A nanobody against the FMN reductase RutF

Our starting design is a nanobody that lies across RutF, an NADH-dependent FMN reductase, touching it with all three CDR loops. Every structure and binding effect described here is computed, and none is measured.

Target: MVETTDFRNGMSLLTGAVNVITTAGETGRFGFTASAVCSVTDDPPTLLVCMNRSSSSHAHFKENGILTVNVLGSQHQNVSQAFASKISMEERFDHGKWITLVTGSPVLQDALVSFDCKIRQMNDVGTHTIFYCEVEAIQMNQNDELHGLIYFNRAYHHVGKLRL

Starting design: ELQLVESGGGLVQAGGSLTVSCAASGDLFDVILMGWSRQAPGKERELVAEIDYYGKTKYADTVKGRFTISRDNAKNTLYLQMNSLKPEDTAMYYCAAFEHRGGEFYLHWGQGTQVTVSG

Here is the predicted structure of the unmutated complex.
Amino acid sequence: MVETTDFRNGMSLLTGAVNVITTAGETGRFGFTASAVCSVTDDPPTLLVCMNRSSSSHAHFKENGILTVNVLGSQHQNVSQAFASKISMEERFDHGKWITLVTGSPVLQDALVSFDCKIRQMNDVGTHTIFYCEVEAIQMNQNDELHGLIYFNRAYHHVGKLRL
Amino acid sequence: ELQLVESGGGLVQAGGSLTVSCAASGDLFDVILMGWSRQAPGKERELVAEIDYYGKTKYADTVKGRFTISRDNAKNTLYLQMNSLKPEDTAMYYCAAFEHRGGEFYLHWGQGTQVTVSG
């Protein structure tokens, strides 16, 4: 049996992008900061997002049936912190500039990339729901000098330019 | 879920010293960054000091050399040792903890402790 601390230690070394996950519906806009995002398949274009079921926003994601994955750059440390805080949703969305693409879910205008999605399936695993999300639209940042915001080894890091 | 309670604030003479503490309701194993911020009446909240999981520190220029942040993971407690206090240091001091757990990020705040520097 794996000890909980061993699992947490192992997961701290699994490098991940920092994202803000958003939705919108009749009652407003919601969002949270997360690293639990993964590509599933490109046929059809599908990603997954894991979300804690105890979050006050969880029911809104399920009911709205849409979400955007907004991949954060190094300039978005304030956005990442706002969407991790217990401040109102109105206050959270005061950080960054937000548009829509096709679903109506909020899209961070200067994200590295935003995946605007419909939730097609969901599966509960322990404390979390896995949302399987078909990508309906993508907005990519066109800046040549992008820096990603990542989590690794219990810290935020900035990673440099894309080079080929 | 994780709750933070500050203590140790009070009235102190200019040039004096004071330590404020922040007790966490649970372990700090998933807390990647802790810090102190302060807010004076009519002012914006400002960062004072940060300490990461591994003990790396960062300080605001206004407190460098005078304040020391430390974190005791065995006691689930964050400290701010404040030396050479000035009237300008008068503020409500808030503890913060930035947690990464279950693929999500959470920023927790305490309710604050008042520090008043007279003279």

Residues are numbered sequentially along each chain, with no antibody numbering scheme. CDR1 sits against target R8 and R154, and CDR2 beside target N153 and R154. CDR3 makes backbone hydrogen bonds along target T33 to A36 and reaches across to target A84.

Binder F29, in CDR1, rests against target T5, R8, N9 and R154. What happens with F29→L?

Prediction: The mutant is superior by the score and becomes the working design. Leucine gives up N9, keeps the other contacts and adds a backbone hydrogen bond to R154. Binder D27 gains a salt bridge to target R8, while binder H100 loses its hydrogen bond to target Y151. The smaller side chain may let CDR1 settle against the arginines.

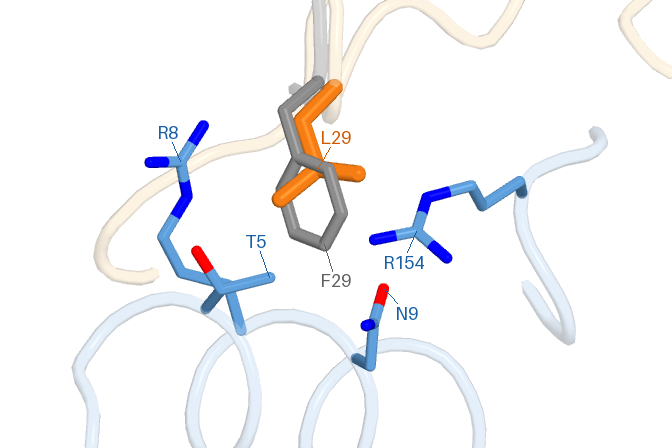
F29→L beside target T5, R8, N9 and R154, with the old side chain gray, the new one orange and target residues blue. Here and below, any dashes link polar atoms that lie close in one sampled model; the text goes by what most predictions agree on, which may be fewer bonds.

Binder L29 now touches target T5, R8 and R154. How does L29→Y compare?

Prediction: The calculation disfavors it, so leucine stays. Tyrosine keeps the backbone bond but packs only against T5, although binder E1 gains a salt bridge to target K86. A rigid ring probably fits between the arginines less well than leucine.

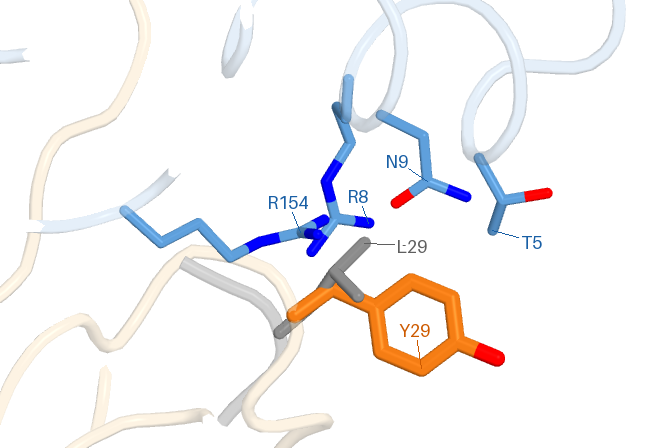
L29→Y with target T5, R8, N9 and R154.

Binder L29 and CDR2's Y53 both touch target R154, while E104 in CDR3 lies against target F32 and N52. What do you expect from L29→D, Y53→E and E104→Y together?

Prediction: The effect is strongly negative. D29 keeps only its backbone bond, E53 still touches R154, and Y104 spreads over target F32, A34, A36, C50, M51 and H128. Binder G102 and Y106 lose their hydrogen bonds to target H128 and N52. Lost CDR1 packing and a crowded CDR3 could both contribute, but we cannot separate them.

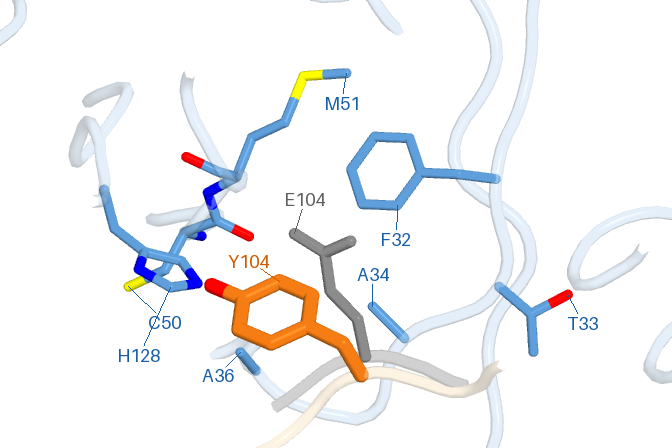
E104→Y among target F32, A34, A36, C50, M51 and H128.

Binder D30 forms salt bridges with target R8 and R154, binder F98 touches target Q81, A84 and Y156, and binder E104 hydrogen-bonds to the backbone of target N52. How does the combination D30→Q, F98→A and E104→N fare?

Prediction: It is far inferior by the score. Q30 touches R8 without a salt bridge, and A98 makes no lasting contact. N104 bonds to the backbone of target C50 and N52, and binder L29 stops packing against the arginines. Losing charge pairing and aromatic surface together is a plausible cause.

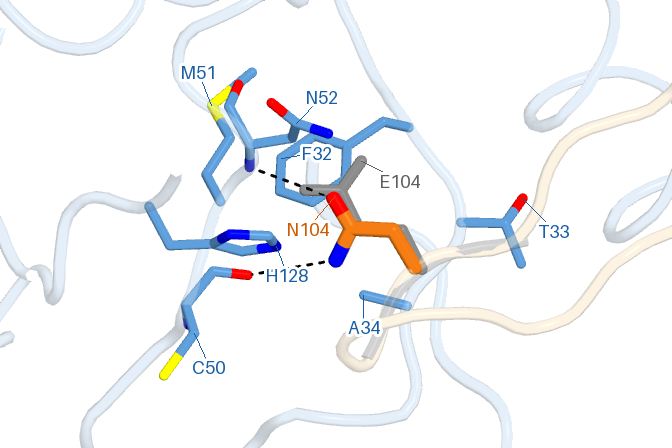
E104→N with target F32, C50, M51 and N52.

In CDR2, binder E50 hydrogen-bonds to target Q77, and binder Y54 to target N153. What if E50→T and Y54→F accompany E104→N, beside target F32 and N52?

Prediction: This set is computed to be unfavorable. T50 has no stable partner, and F54 touches target N153 and A155 without hydrogen bonding. N104 bonds as before, while binder F105 loses target Y151. The missing CDR2 bonds may matter, though no replacement is isolated.

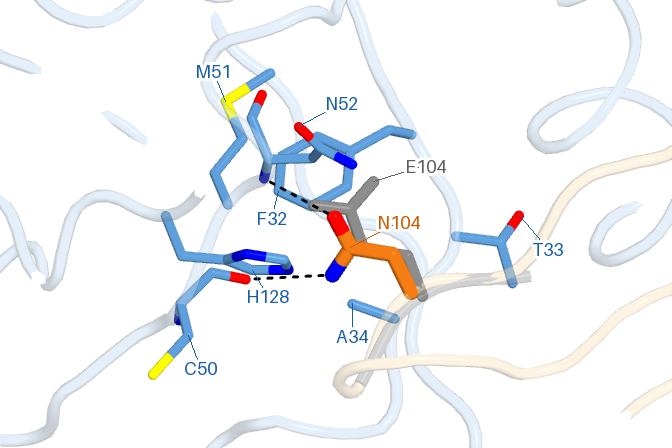
E104→N near target F32, C50, N52 and H128.

Binder G103, in CDR3, pairs its backbone with those of target S35 and A36. What does adding a side chain, G103→I, do?

Prediction: The effect is negative. Isoleucine touches target A36, C50 and H128, but the backbone bond to A36 disappears. Binder G102 loses its bond to H128, and binder E104 gains one while shedding its packing. Glycine probably allows a close approach that a branched side chain disturbs.

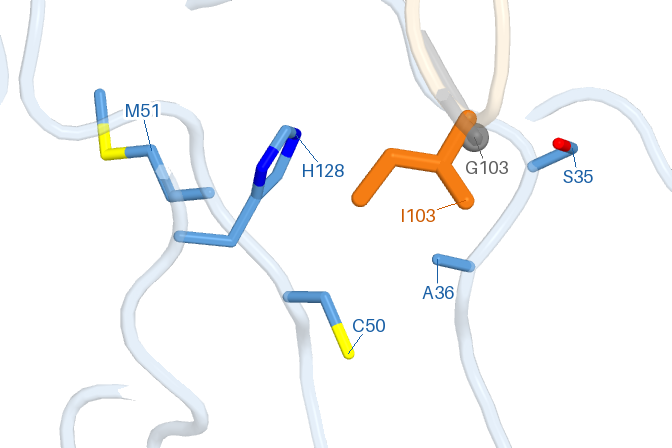
G103→I with target S35, A36, C50 and H128.

Binder F105, further along CDR3, nestles among target V18, T33, A34, S35, Y151 and Y156. Where does F105→R land?

Prediction: It is strongly disfavored by the calculation. The arginine cannot be placed reliably, so its contacts are uncertain. A charge is presumably costly to bury in this largely nonpolar pocket.

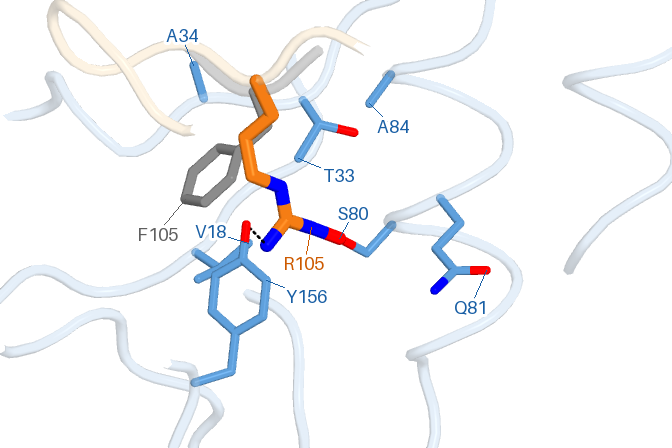
F105→R with target V18, T33, A34, A84 and Y156.

Return to binder D30 and its salt bridges with target R8 and R154. What follows from D30→Y alone?

Prediction: By the score, the mutant is far inferior. Tyrosine lies against R8 and hydrogen-bonds to it, but both salt bridges vanish. This positive patch appears to need a negative partner.

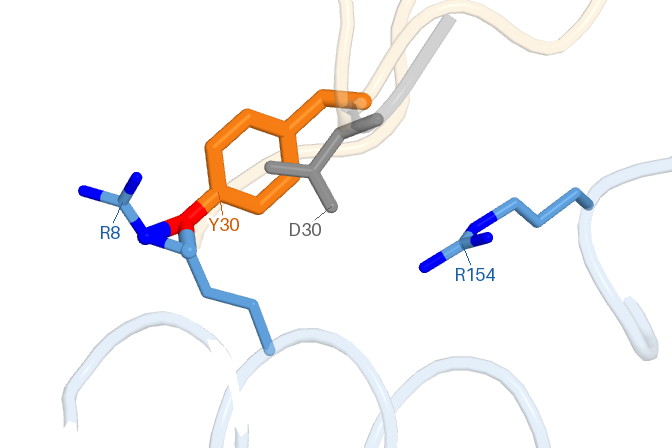
D30→Y with target R8 and R154.

Binder F105 spans its pocket from target V18 to Y151 and Y156. How about a nonpolar replacement, F105→L?

Prediction: Leucine is computed to be unfavorable. It keeps the backbone bond to target T33 and touches T33, A34 and Y156, but no longer reaches V18, S35 or Y151. The pocket seems to reward size as well as hydrophobicity.

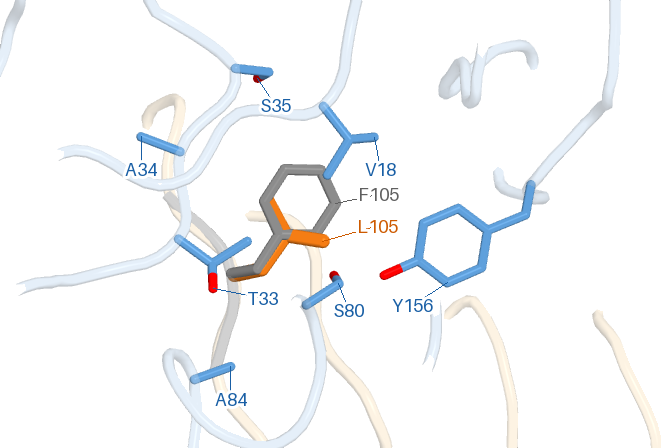
F105→L among target V18, T33, A34, S35 and Y156.

Binder L107, late in CDR3, touches target A84 and S85 and bonds backbone to backbone with A84. What does L107→R bring?

Prediction: The score is essentially unchanged, and the working design keeps leucine. Arginine preserves the backbone bond and hydrogen-bonds to S85. Binder E50 gains a bond to target Q81, while binder F98 loses target Y156. These changes may roughly cancel.

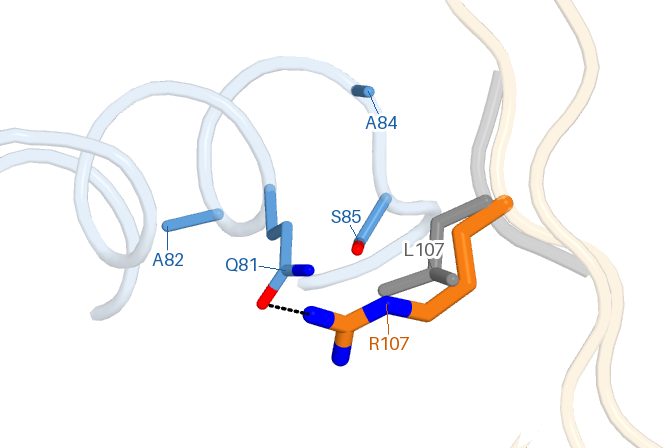
L107→R beside target Q81, A84 and S85.

Consider binder L29 again, against target T5, R8 and R154. Which way does L29→T go?

Prediction: The calculation disfavors threonine. Only the backbone bond to R154 survives, suggesting that a short polar side chain cannot supply leucine's packing.

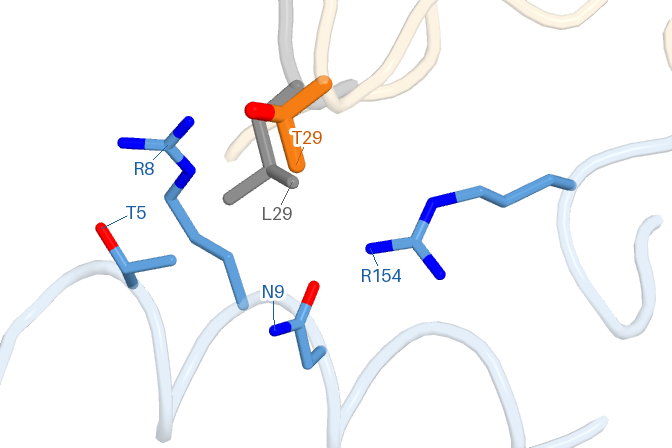
L29→T with target T5, R8, N9 and R154.

Binder I32 touches target R154, binder Y54 meets target N153 and A155, and binder F98 meets target Q81, A84 and Y156. What comes of a replacement in each loop, I32→F, Y54→H and F98→W?

Prediction: The effect is positive, and all three enter the working design. Binder F32 reaches target Y151 and Y156 as well as R154. H54 keeps only a bond to the N153 backbone, W98 touches only Q81, and binder L29 stops packing against R154. The new aromatic packing may outweigh those losses, but the credit belongs to the set.

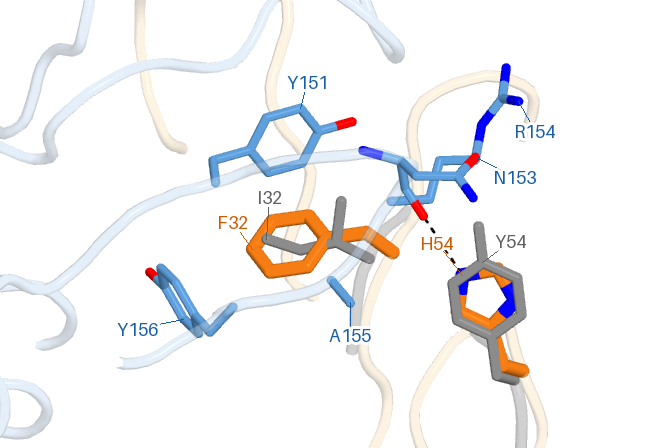
I32→F and Y54→H with target Y151, N153, R154, A155 and Y156.

Binder F105 now shares target Y151 and Y156 with binder F32. How does F105→L fare in this setting?

Prediction: It is again inferior by the score. Leucine loses target V18, S35 and Y151 as before, so the added ring apparently cannot compensate.

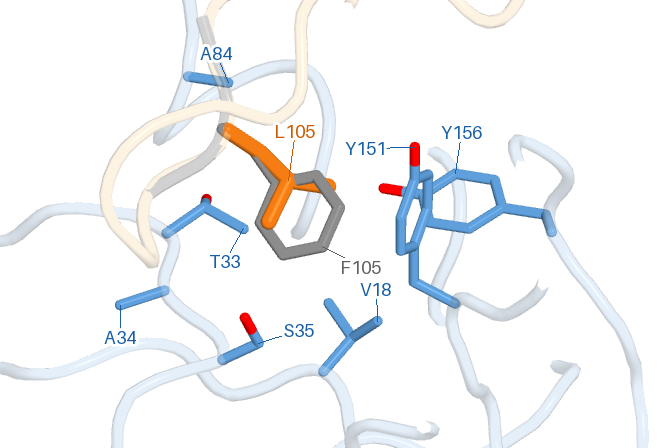
F105→L with target V18, T33, S35, Y151 and Y156.

Binder L107 still lies against target A84 and S85. What about L107→A?

Prediction: Alanine is favored by the calculation and joins the working design. It keeps both contacts and the backbone bond. Binder E50 gains a hydrogen bond to target Q77, while binder F105 loses target Y156. Taken with the arginine result, this suggests that the backbone does the main work here and bulk is unnecessary.

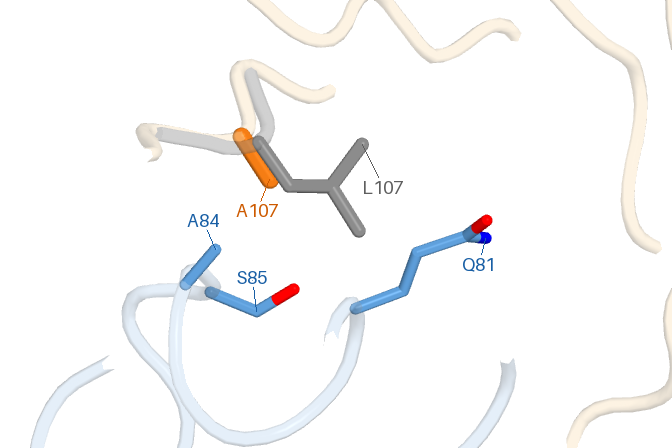
L107→A beside target Q81, A84 and S85.

Binder D27, in CDR1, forms a salt bridge with target R8. What is your guess for D27→Q?

Prediction: It is computed to be highly unfavorable, so aspartate stays. Glutamine finds no lasting contact, and binder L29 loses target T5, R8 and its backbone bond to R154. The salt bridge probably holds this stretch of CDR1 in place.

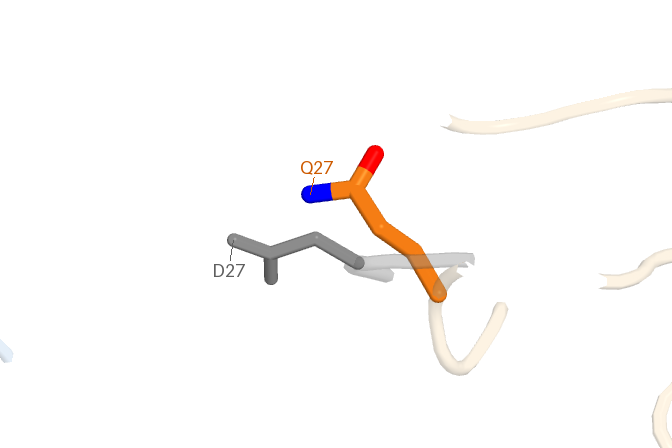
D27→Q, with the old binder laid onto the new pose.

The best design overall carries F29→L, I32→F, Y54→H, F98→W and L107→A. It is far superior to the start by the score, and its interface is predicted with confidence.

Final design: ELQLVESGGGLVQAGGSLTVSCAASGDLLDVFLMGWSRQAPGKERELVAEIDYHGKTKYADTVKGRFTISRDNAKNTLYLQMNSLKPEDTAMYYCAAWEHRGGEFYAHWGQGTQVTVSG

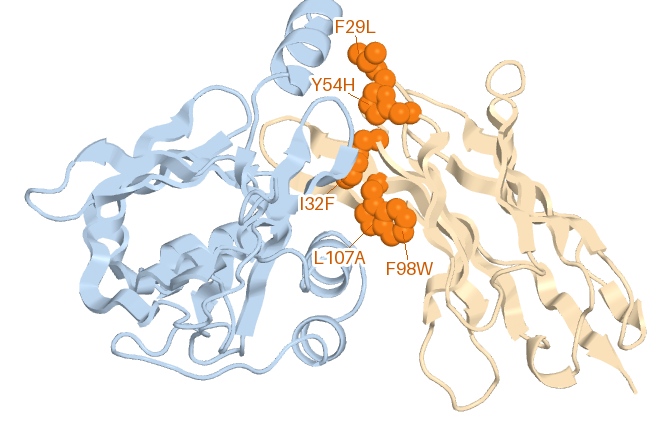
The final complex, with the target pale blue, the binder pale orange and side chains that differ from the start as orange spheres.

What, then, does RutF want from a binder? In CDR1, the predictions favor aspartates at 27 and 30 facing target R8, with a medium-sized aliphatic residue at 29. In CDR3, they favor glycine at 103 for backbone pairing, phenylalanine at 105 to fill the nonpolar pocket, and a small residue at 107. Binder F32, H54 and W98 are favored as a group, while the case for keeping binder E50, Y53 and E104 rests only on combined replacements. The predictions argue against neutralizing the CDR1 acids, putting a ring or a short polar residue at 29, adding bulk at 103, or making 105 smaller or charged.